# Nanobody replacements at the surface of a Demequina DUF952 protein

The target was a DUF952 domain-containing protein from Demequina, and the binder was a nanobody (VHH).

Target sequence: MNLENREYYYHLALAEFWPPAPGEPYEQSTIDSTLQQEGYIHLSRASQVRHVADKFYKGREDVILLTIDSELLDSRVEFEKSPDHELPFPHLFGPIMQRAVIHTDRVQLDEDGLLLLDQLLPV

Starting nanobody: QVQLQESGGGLVQAGGSLRLSCAASGNISSIINMGWYRQAPGKEREFVAGILDEFTRYADSVKGRFTISRDNAKNTVYLQMNSLKPEDTAVYYCAAGTTTSEDLYWGQGTQVTVSS

The site centred on a proline-rich target loop running from E16 to G23. Around it lay strand residues I64, T104 and R106, helical residues Q98 and R99, and loop residues D74 and M97. Numbering is sequential along each chain and follows no antibody scheme.

All structures and binding changes were computed, not measured. Each candidate was compared with the parent sequence, the best design at that point. Replacements always refer to the nanobody.

## 1. I32→L/F55→Y

I32 in CDR1 lay against target R99, while F55 in CDR2 occupied a patch formed by target W18, P19, I64, T104 and R106. The pair was predicted to strengthen binding, and this candidate became the parent sequence.

L32 reached target Q98 as well as R99. Y55 kept the whole patch and added a hydrogen bond to target T104, although binder L52 lost contact with target W18. Either new contact could explain the gain.

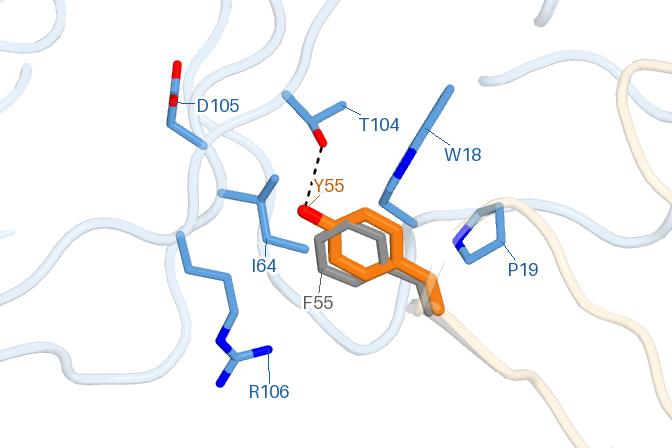
F55→Y beside target W18, P19, I64, T104 and R106, with the old side chain gray, the new one orange and target residues blue. Each close-up shows one of several predicted models, with close polar atoms joined by dashes; the text follows the consensus of the predictions, so the two can differ.

## 2. N33→Q/E102→D

N33 in CDR1 touched target P22 and hydrogen-bonded to Q98; E102 in CDR3 sat near the like-charged target D74. This variant was expected to bind worse than the parent sequence.

Q33 kept both contacts and added a hydrogen bond to the target P20 backbone, D102 formed a salt bridge with target R99, and binder Y37 gained packing against target P22. These apparently favorable contacts did not explain the decline.

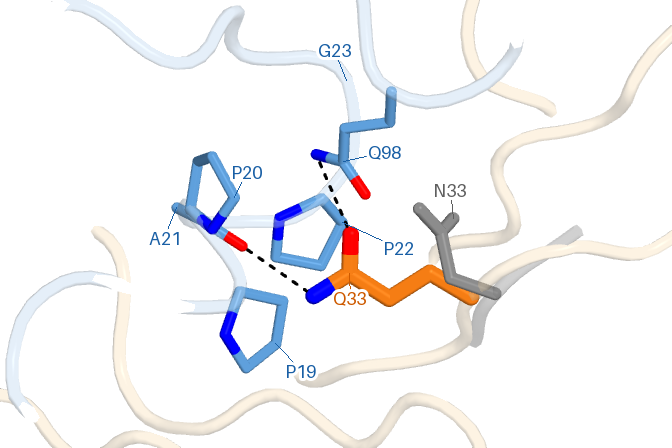
N33→Q beside target P20, P22 and Q98.

## 3. L32→D/T99→Y

L32 rested against target Q98 and R99, while T99 in CDR3 only grazed that arginine. The prediction was a large impairment of binding.

No reliable binding orientation emerged. Aspartate may have been a poor substitute for leucine's nonpolar packing, even beside an arginine, or tyrosine may have crowded the interface edge.

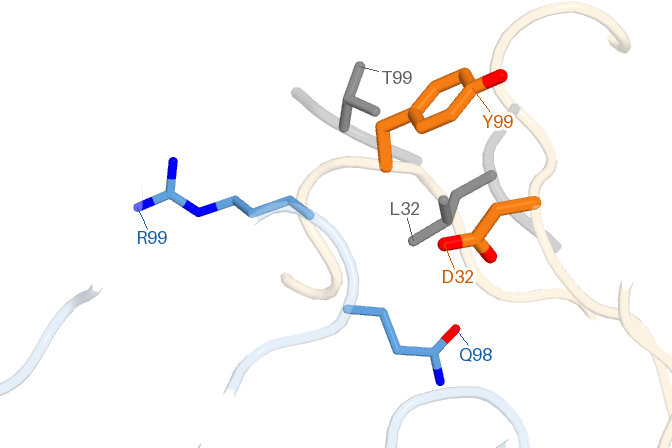
L32→D/T99→Y beside target Q98 and R99.

## 4. L32→Y/N33→V

L32 contacted target Q98 and R99, and its neighbour N33 linked target P22 and Q98. When these replacements were introduced, the modelled complex was much weaker.

The nanobody could not be placed with confidence. Valine cannot form asparagine's side-chain hydrogen bond, and tyrosine needs more room than leucine, so either could have disturbed CDR1.

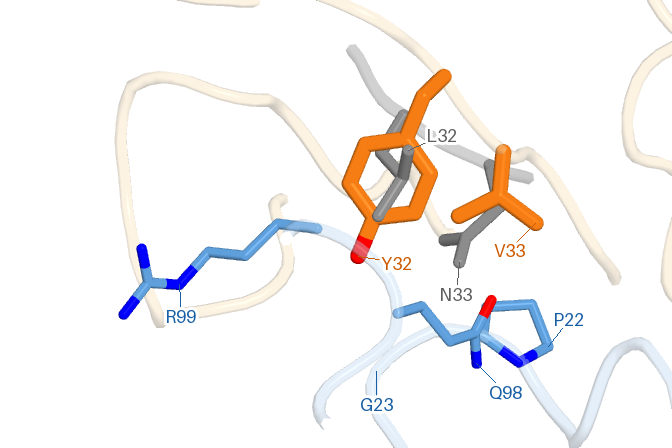
L32→Y/N33→V beside target P22, G23, Q98 and R99.

## 5. N33→Y/Y55→F

N33 and Y55 made hydrogen bonds to target Q98 and T104, respectively. In this variant, the predicted interaction was greatly weakened.

Its geometry was too uncertain to interpret. Since phenylalanine had already fitted position 55 in the starting design, the bulky ring at 33 was the likelier cause, though it was not tested alone.

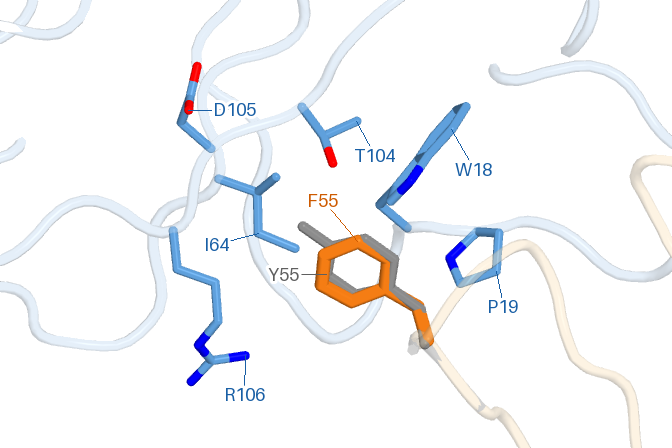
Y55→F overlaid on the parent pose, with target W18, P19, I64 and T104.

## 6. Y55→K/L104→A

Y55 covered the patch around target W18, and L104 in CDR3 lay on target P22 and G23. Together, the replacements sharply weakened predicted binding.

The model found no dependable arrangement. Lysine lacks a flat ring and would bring positive charge near target R106, while alanine offers little packing surface; two parts of the interface may have suffered at once.

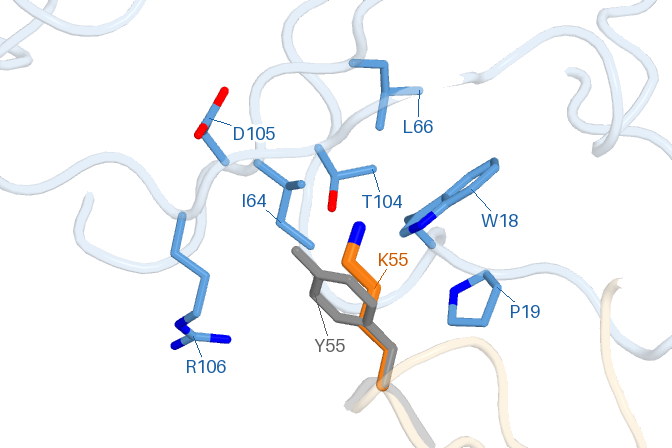
Y55→K overlaid on the parent pose, with target W18, I64, T104 and R106.

## 7. L32→F/L104→R

Both leucines supplied packing, L32 against target Q98 and R99, and L104 against target P22 and G23. The resulting variant was computed to bind far worse.

New contacts could not be assigned reliably. A rigid ring may have fitted poorly at 32, and charged arginine seemed ill suited to a proline-glycine surface.

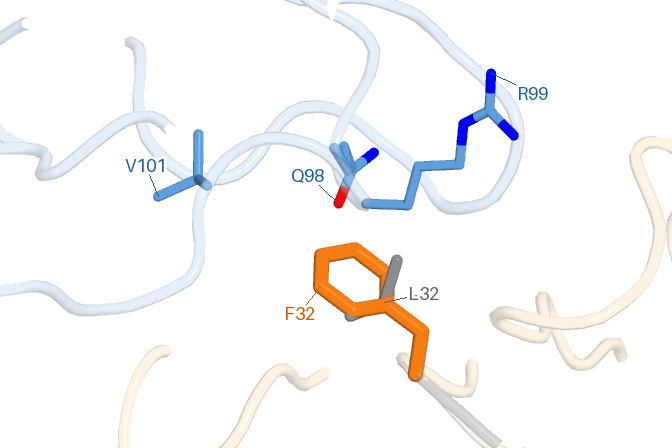
L32→F overlaid on the parent pose, with target Q98, R99 and V101.

## 8. G35→N/T56→R

G35 in CDR1 and T56 in CDR2 made only marginal contact with target P22 and P19, respectively. The expected effect on binding was a severe impairment.

No trustworthy complex was obtained, and the slight original contacts did not explain why. Possibly glycine left space needed by target P22, or the larger side chains distorted the binding loops.

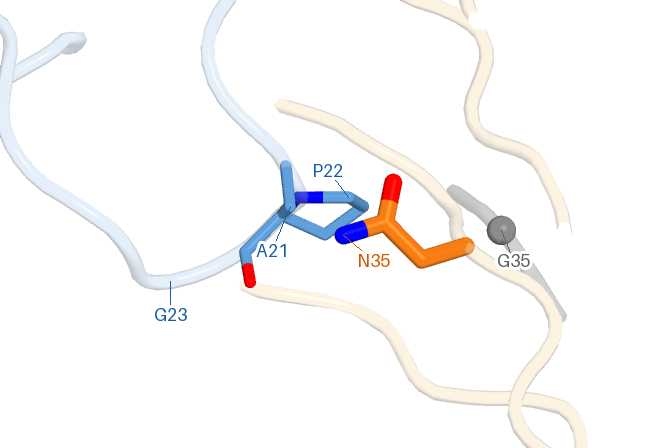
G35→N overlaid on the parent pose, with target A21, P22 and G23.

## 9. M34→L/E102→L

M34 in CDR1 scarcely reached target P22, and E102 lay close to target D74. With both leucines introduced, the predicted complex was far weaker.

The binding orientation was unresolved. Removing the like-charge pairing was evidently not sufficient: leucine may have been unsuited to those charged surroundings, or changing residue 34, which usually faces the nanobody core, may have shifted CDR1.

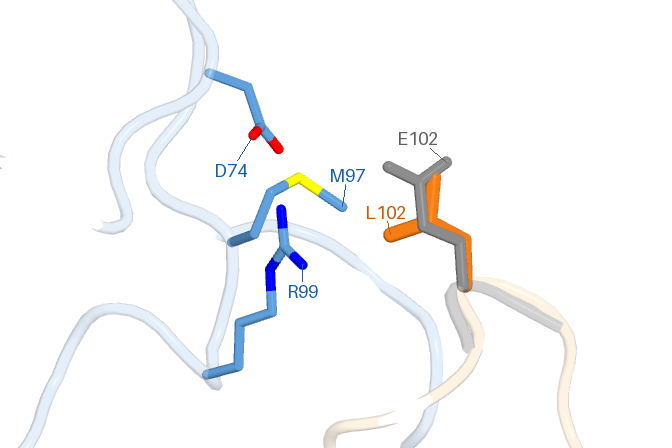
E102→L overlaid on the parent pose, with target D74, M97 and R99.

## 10. T99→S/L104→P

T99 brushed target R99, while L104 spanned target P22 and G23. In this variant, the computed interaction was weakened.

S99 made no consistent contact, and P104 retained only target G23. Binder R57 also lost its packing against target P20, although binder N33 gained a hydrogen bond to that residue's backbone and binder A95 reached target P22. Proline's shorter reach and constrained backbone plausibly contributed to the loss.

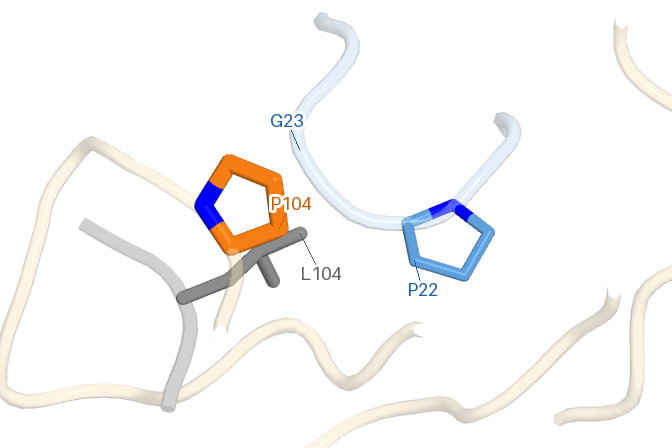
L104→P beside target P22 and G23.

## 11. L52→F/R57→N

In CDR2, L52 touched target P19, while R57 lay against target P20 and hydrogen-bonded to the E16 backbone. These replacements were predicted to weaken binding.

F52 contacted target W18, P19 and Q98, and N57 met target P19 through packing and a backbone hydrogen bond. Binder Y55 switched its hydrogen bond from target T104 to the R106 backbone. The larger ring may have displaced CDR2, or arginine's reach may have been missed.

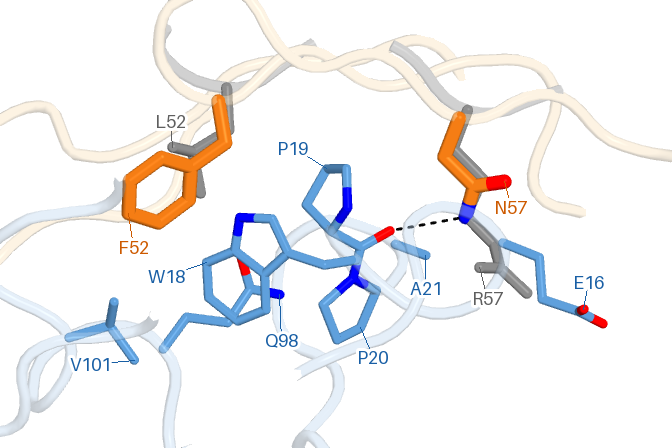
L52→F/R57→N beside target E16, W18, P19, P20 and Q98.

## 12. Y55→V/L104→N

Y55 filled the patch around target W18 and I64, and L104 covered target P22 and G23. This candidate was expected to bind much worse.

It had no well-defined placement. As in candidate 6, an aromatic ring and a leucine were removed together, suggesting that nonpolar bulk mattered at one or both positions.

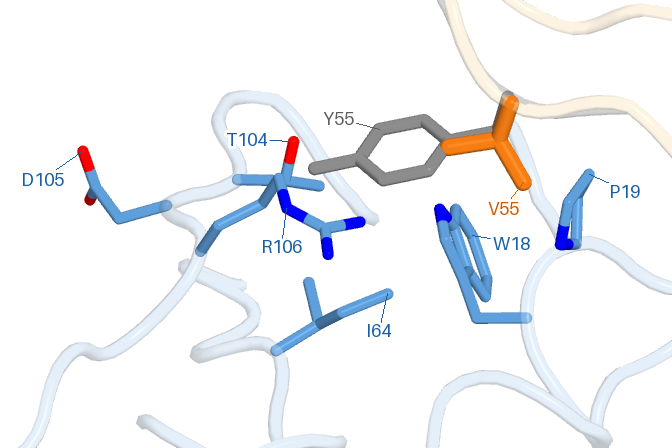
Y55→V overlaid on the parent pose, with target W18, P19, I64 and T104.

## 13. Y55→F/E102→D

Y55 hydrogen-bonded to target T104 within its packing patch, and E102 remained near target D74. The prediction was improved binding, and this candidate became the parent sequence.

F55 kept the packing without the hydrogen bond. D102 was still near target D74, but now touched target M97 and formed a salt bridge with R99, a plausible source of the gain. Both replacements had appeared in poorer candidates, 2 and 5, which pointed to the accompanying N33 changes as the liability there.

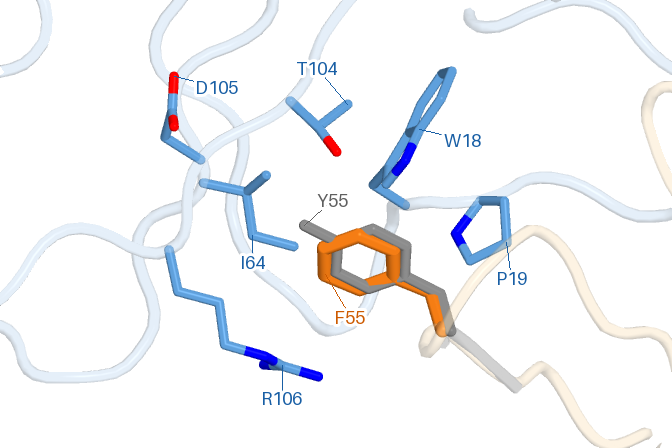
Y55→F beside target W18, P19, I64, T104 and R106.

## 14. L32→E/R57→L

L32 lay against target Q98 and R99; R57 engaged target P20 and the E16 backbone. When the pair was introduced, the modelled complex was much weaker.

No credible binding geometry emerged. Leucine could not reproduce arginine's side-chain hydrogen bond, and glutamate, like aspartate earlier, may have served poorly where a nonpolar side chain had packed.

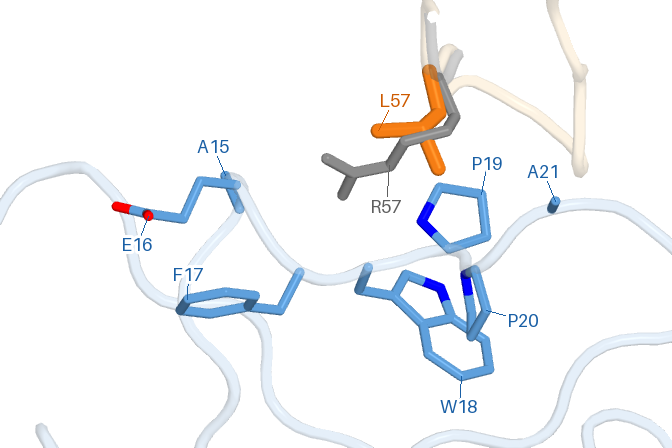
R57→L overlaid on the parent pose, with target E16, P19 and P20.

## 15. N33→Q/T99→S

N33 touched target P22 and hydrogen-bonded to Q98, while T99 skimmed target R99. In this variant, the predicted interaction was greatly weakened.

Both new residues preserved those contacts. Binder L32 lost target Q98, and binder Y37 gained packing against target P22. Such small shifts did not explain the size of the loss, although glutamine at 33 had now accompanied two declines.

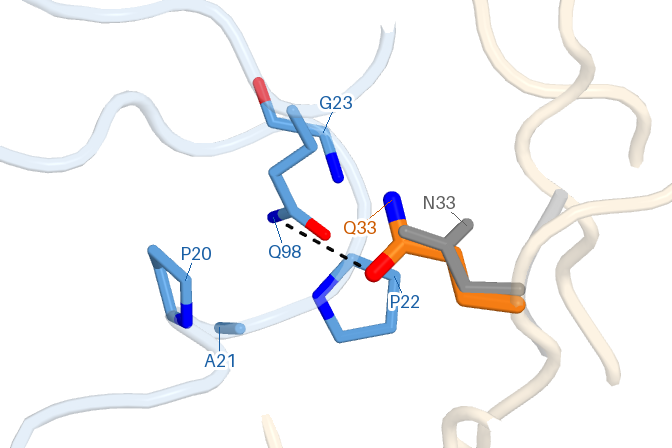
N33→Q beside target P20, P22 and Q98.

## 16. N33→Y/L52→V

N33 bridged target P22 and Q98, and L52 rested on target P19. The two replacements severely weakened computed binding.

The nanobody's placement was uncertain. The result echoed candidate 5 and was consistent with insufficient room for tyrosine at 33, although valine could also have contributed.

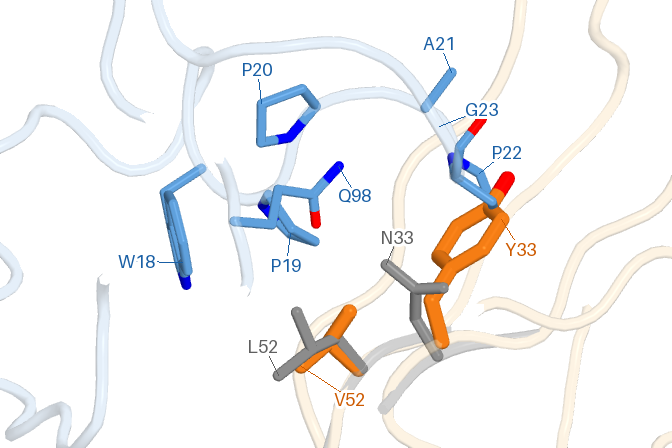
N33→Y/L52→V overlaid on the parent pose, with target P19, P22 and Q98.

## 17. L52→A/G97→L

L52 contacted target P19, whereas G97 in CDR3 had no stable target contact. This variant was predicted to bind better and became the parent sequence.

A52 still reached target P19, and L97 added packing against target P22 and Q98. Binder N33 gained a hydrogen bond to the target P20 backbone. Framework Y37 packed against target P22 and moved its hydrogen bond from that residue's backbone to G23's, while binder L32 lost target Q98. Leucine probably filled unused space, but its effect was not separated from alanine's.

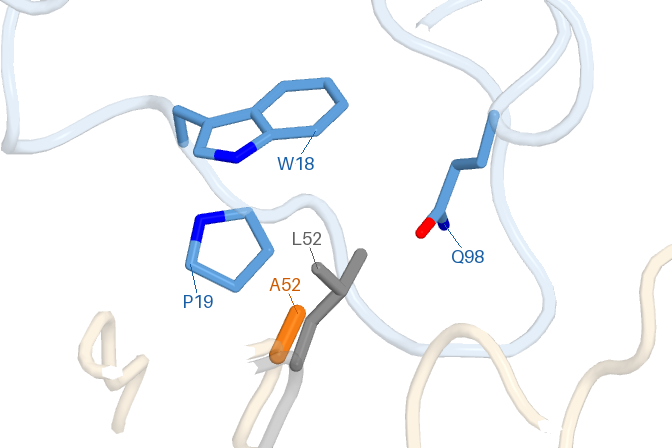
L52→A beside target W18, P19 and Q98.

## 18. L32→Q/L97→I

L32 now touched only target R99, and L97 lay against target P22 and Q98. The expected effect was impaired binding.

Q32 gave up target R99 for packing against Q98 and hydrogen bonds to the Q98 and V101 backbones. I97 kept leucine's partners, binder Y37 returned its hydrogen bond to target P22, and binder R57 gained packing against target E16. The new bonds may not have repaid the cost of desolvating glutamine, or isoleucine's branching may have fitted less well.

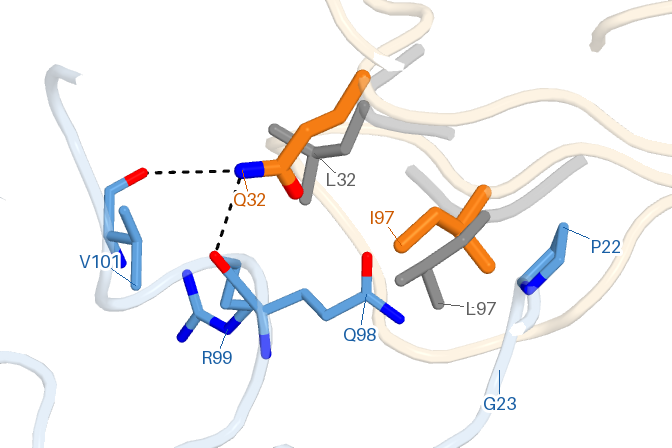
L32→Q/L97→I beside target P22, Q98, R99 and V101.

## 19. A52→S/F55→Y

A52 touched target P19, and F55 contacted target W18, P19, I64, T104 and R106. With a hydroxyl added at each position, the predicted complex was weaker, and the parent sequence was retained.

S52 kept target P19; Y55 regained the hydrogen bond to target T104 but lost R106. Because tyrosine had accompanied a gain in candidate 1, the cost may have come from placing polar serine against proline, or from tyrosine's changed surroundings.

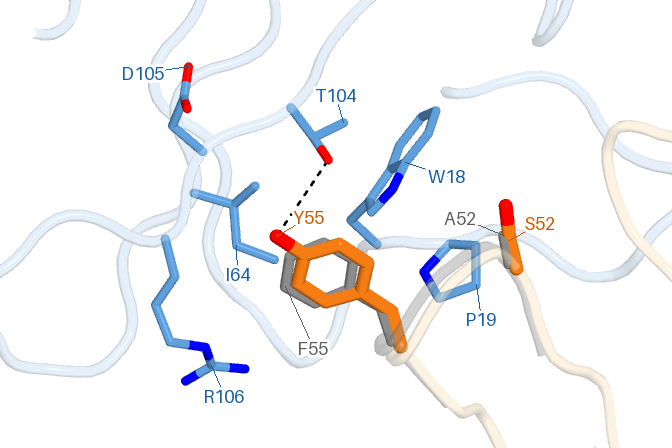
A52→S/F55→Y beside target W18, P19, I64, T104 and R106.

## Final design and interface requirements

Candidate 17 was the best overall, with a confidently modelled interface and far better predicted binding than the starting nanobody. It carried I32→L/L52→A/G97→L/E102→D, position 55 having returned to phenylalanine.

Final sequence: QVQLQESGGGLVQAGGSLRLSCAASGNISSILNMGWYRQAPGKEREFVAGIADEFTRYADSVKGRFTISRDNAKNTVYLQMNSLKPEDTAVYYCAALTTTSDDLYWGQGTQVTVSS

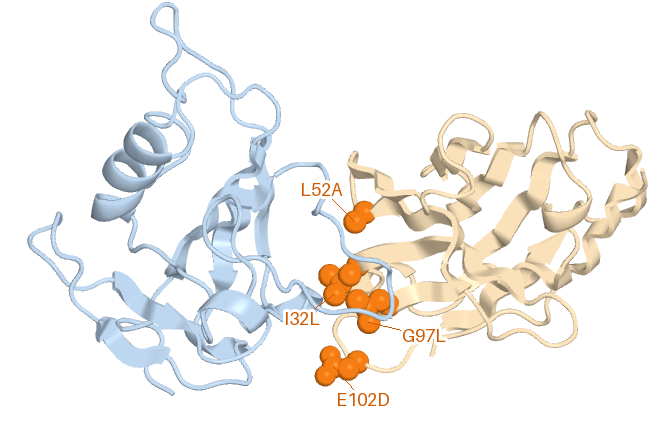
The final complex, with the target pale blue, the nanobody pale orange and side chains differing from the start as orange spheres.

The predictions favored a binder that surrounded the target's proline-rich loop with nonpolar and aromatic side chains. Binder Y37, F47, L97 and L104 converged on target P22, while A52, F55 and R57 met target P19. Position 55 favored an aromatic ring, with no consistent advantage from a hydroxyl, and alanine sufficed at 52. Binder N33, Y37 and R57 supplied hydrogen bonds to the loop backbone, with the compact N33 also engaging target Q98. Beside target R99, the preferred combination was leucine at 32 for packing and aspartate at 102 for a salt bridge, despite nearby target D74.

The predictions disfavored candidates that replaced N33, R57 or L104, removed the ring at 55, or put acidic, amide or aromatic side chains at 32. Candidates altering the marginal positions 34, 35, 56 and 99 also fared poorly. Because replacements were always paired, these individual preferences remained inferences. Overall, the predictions favored close packing around the target prolines, and extra hydrogen bonds alone were no assurance of a better design.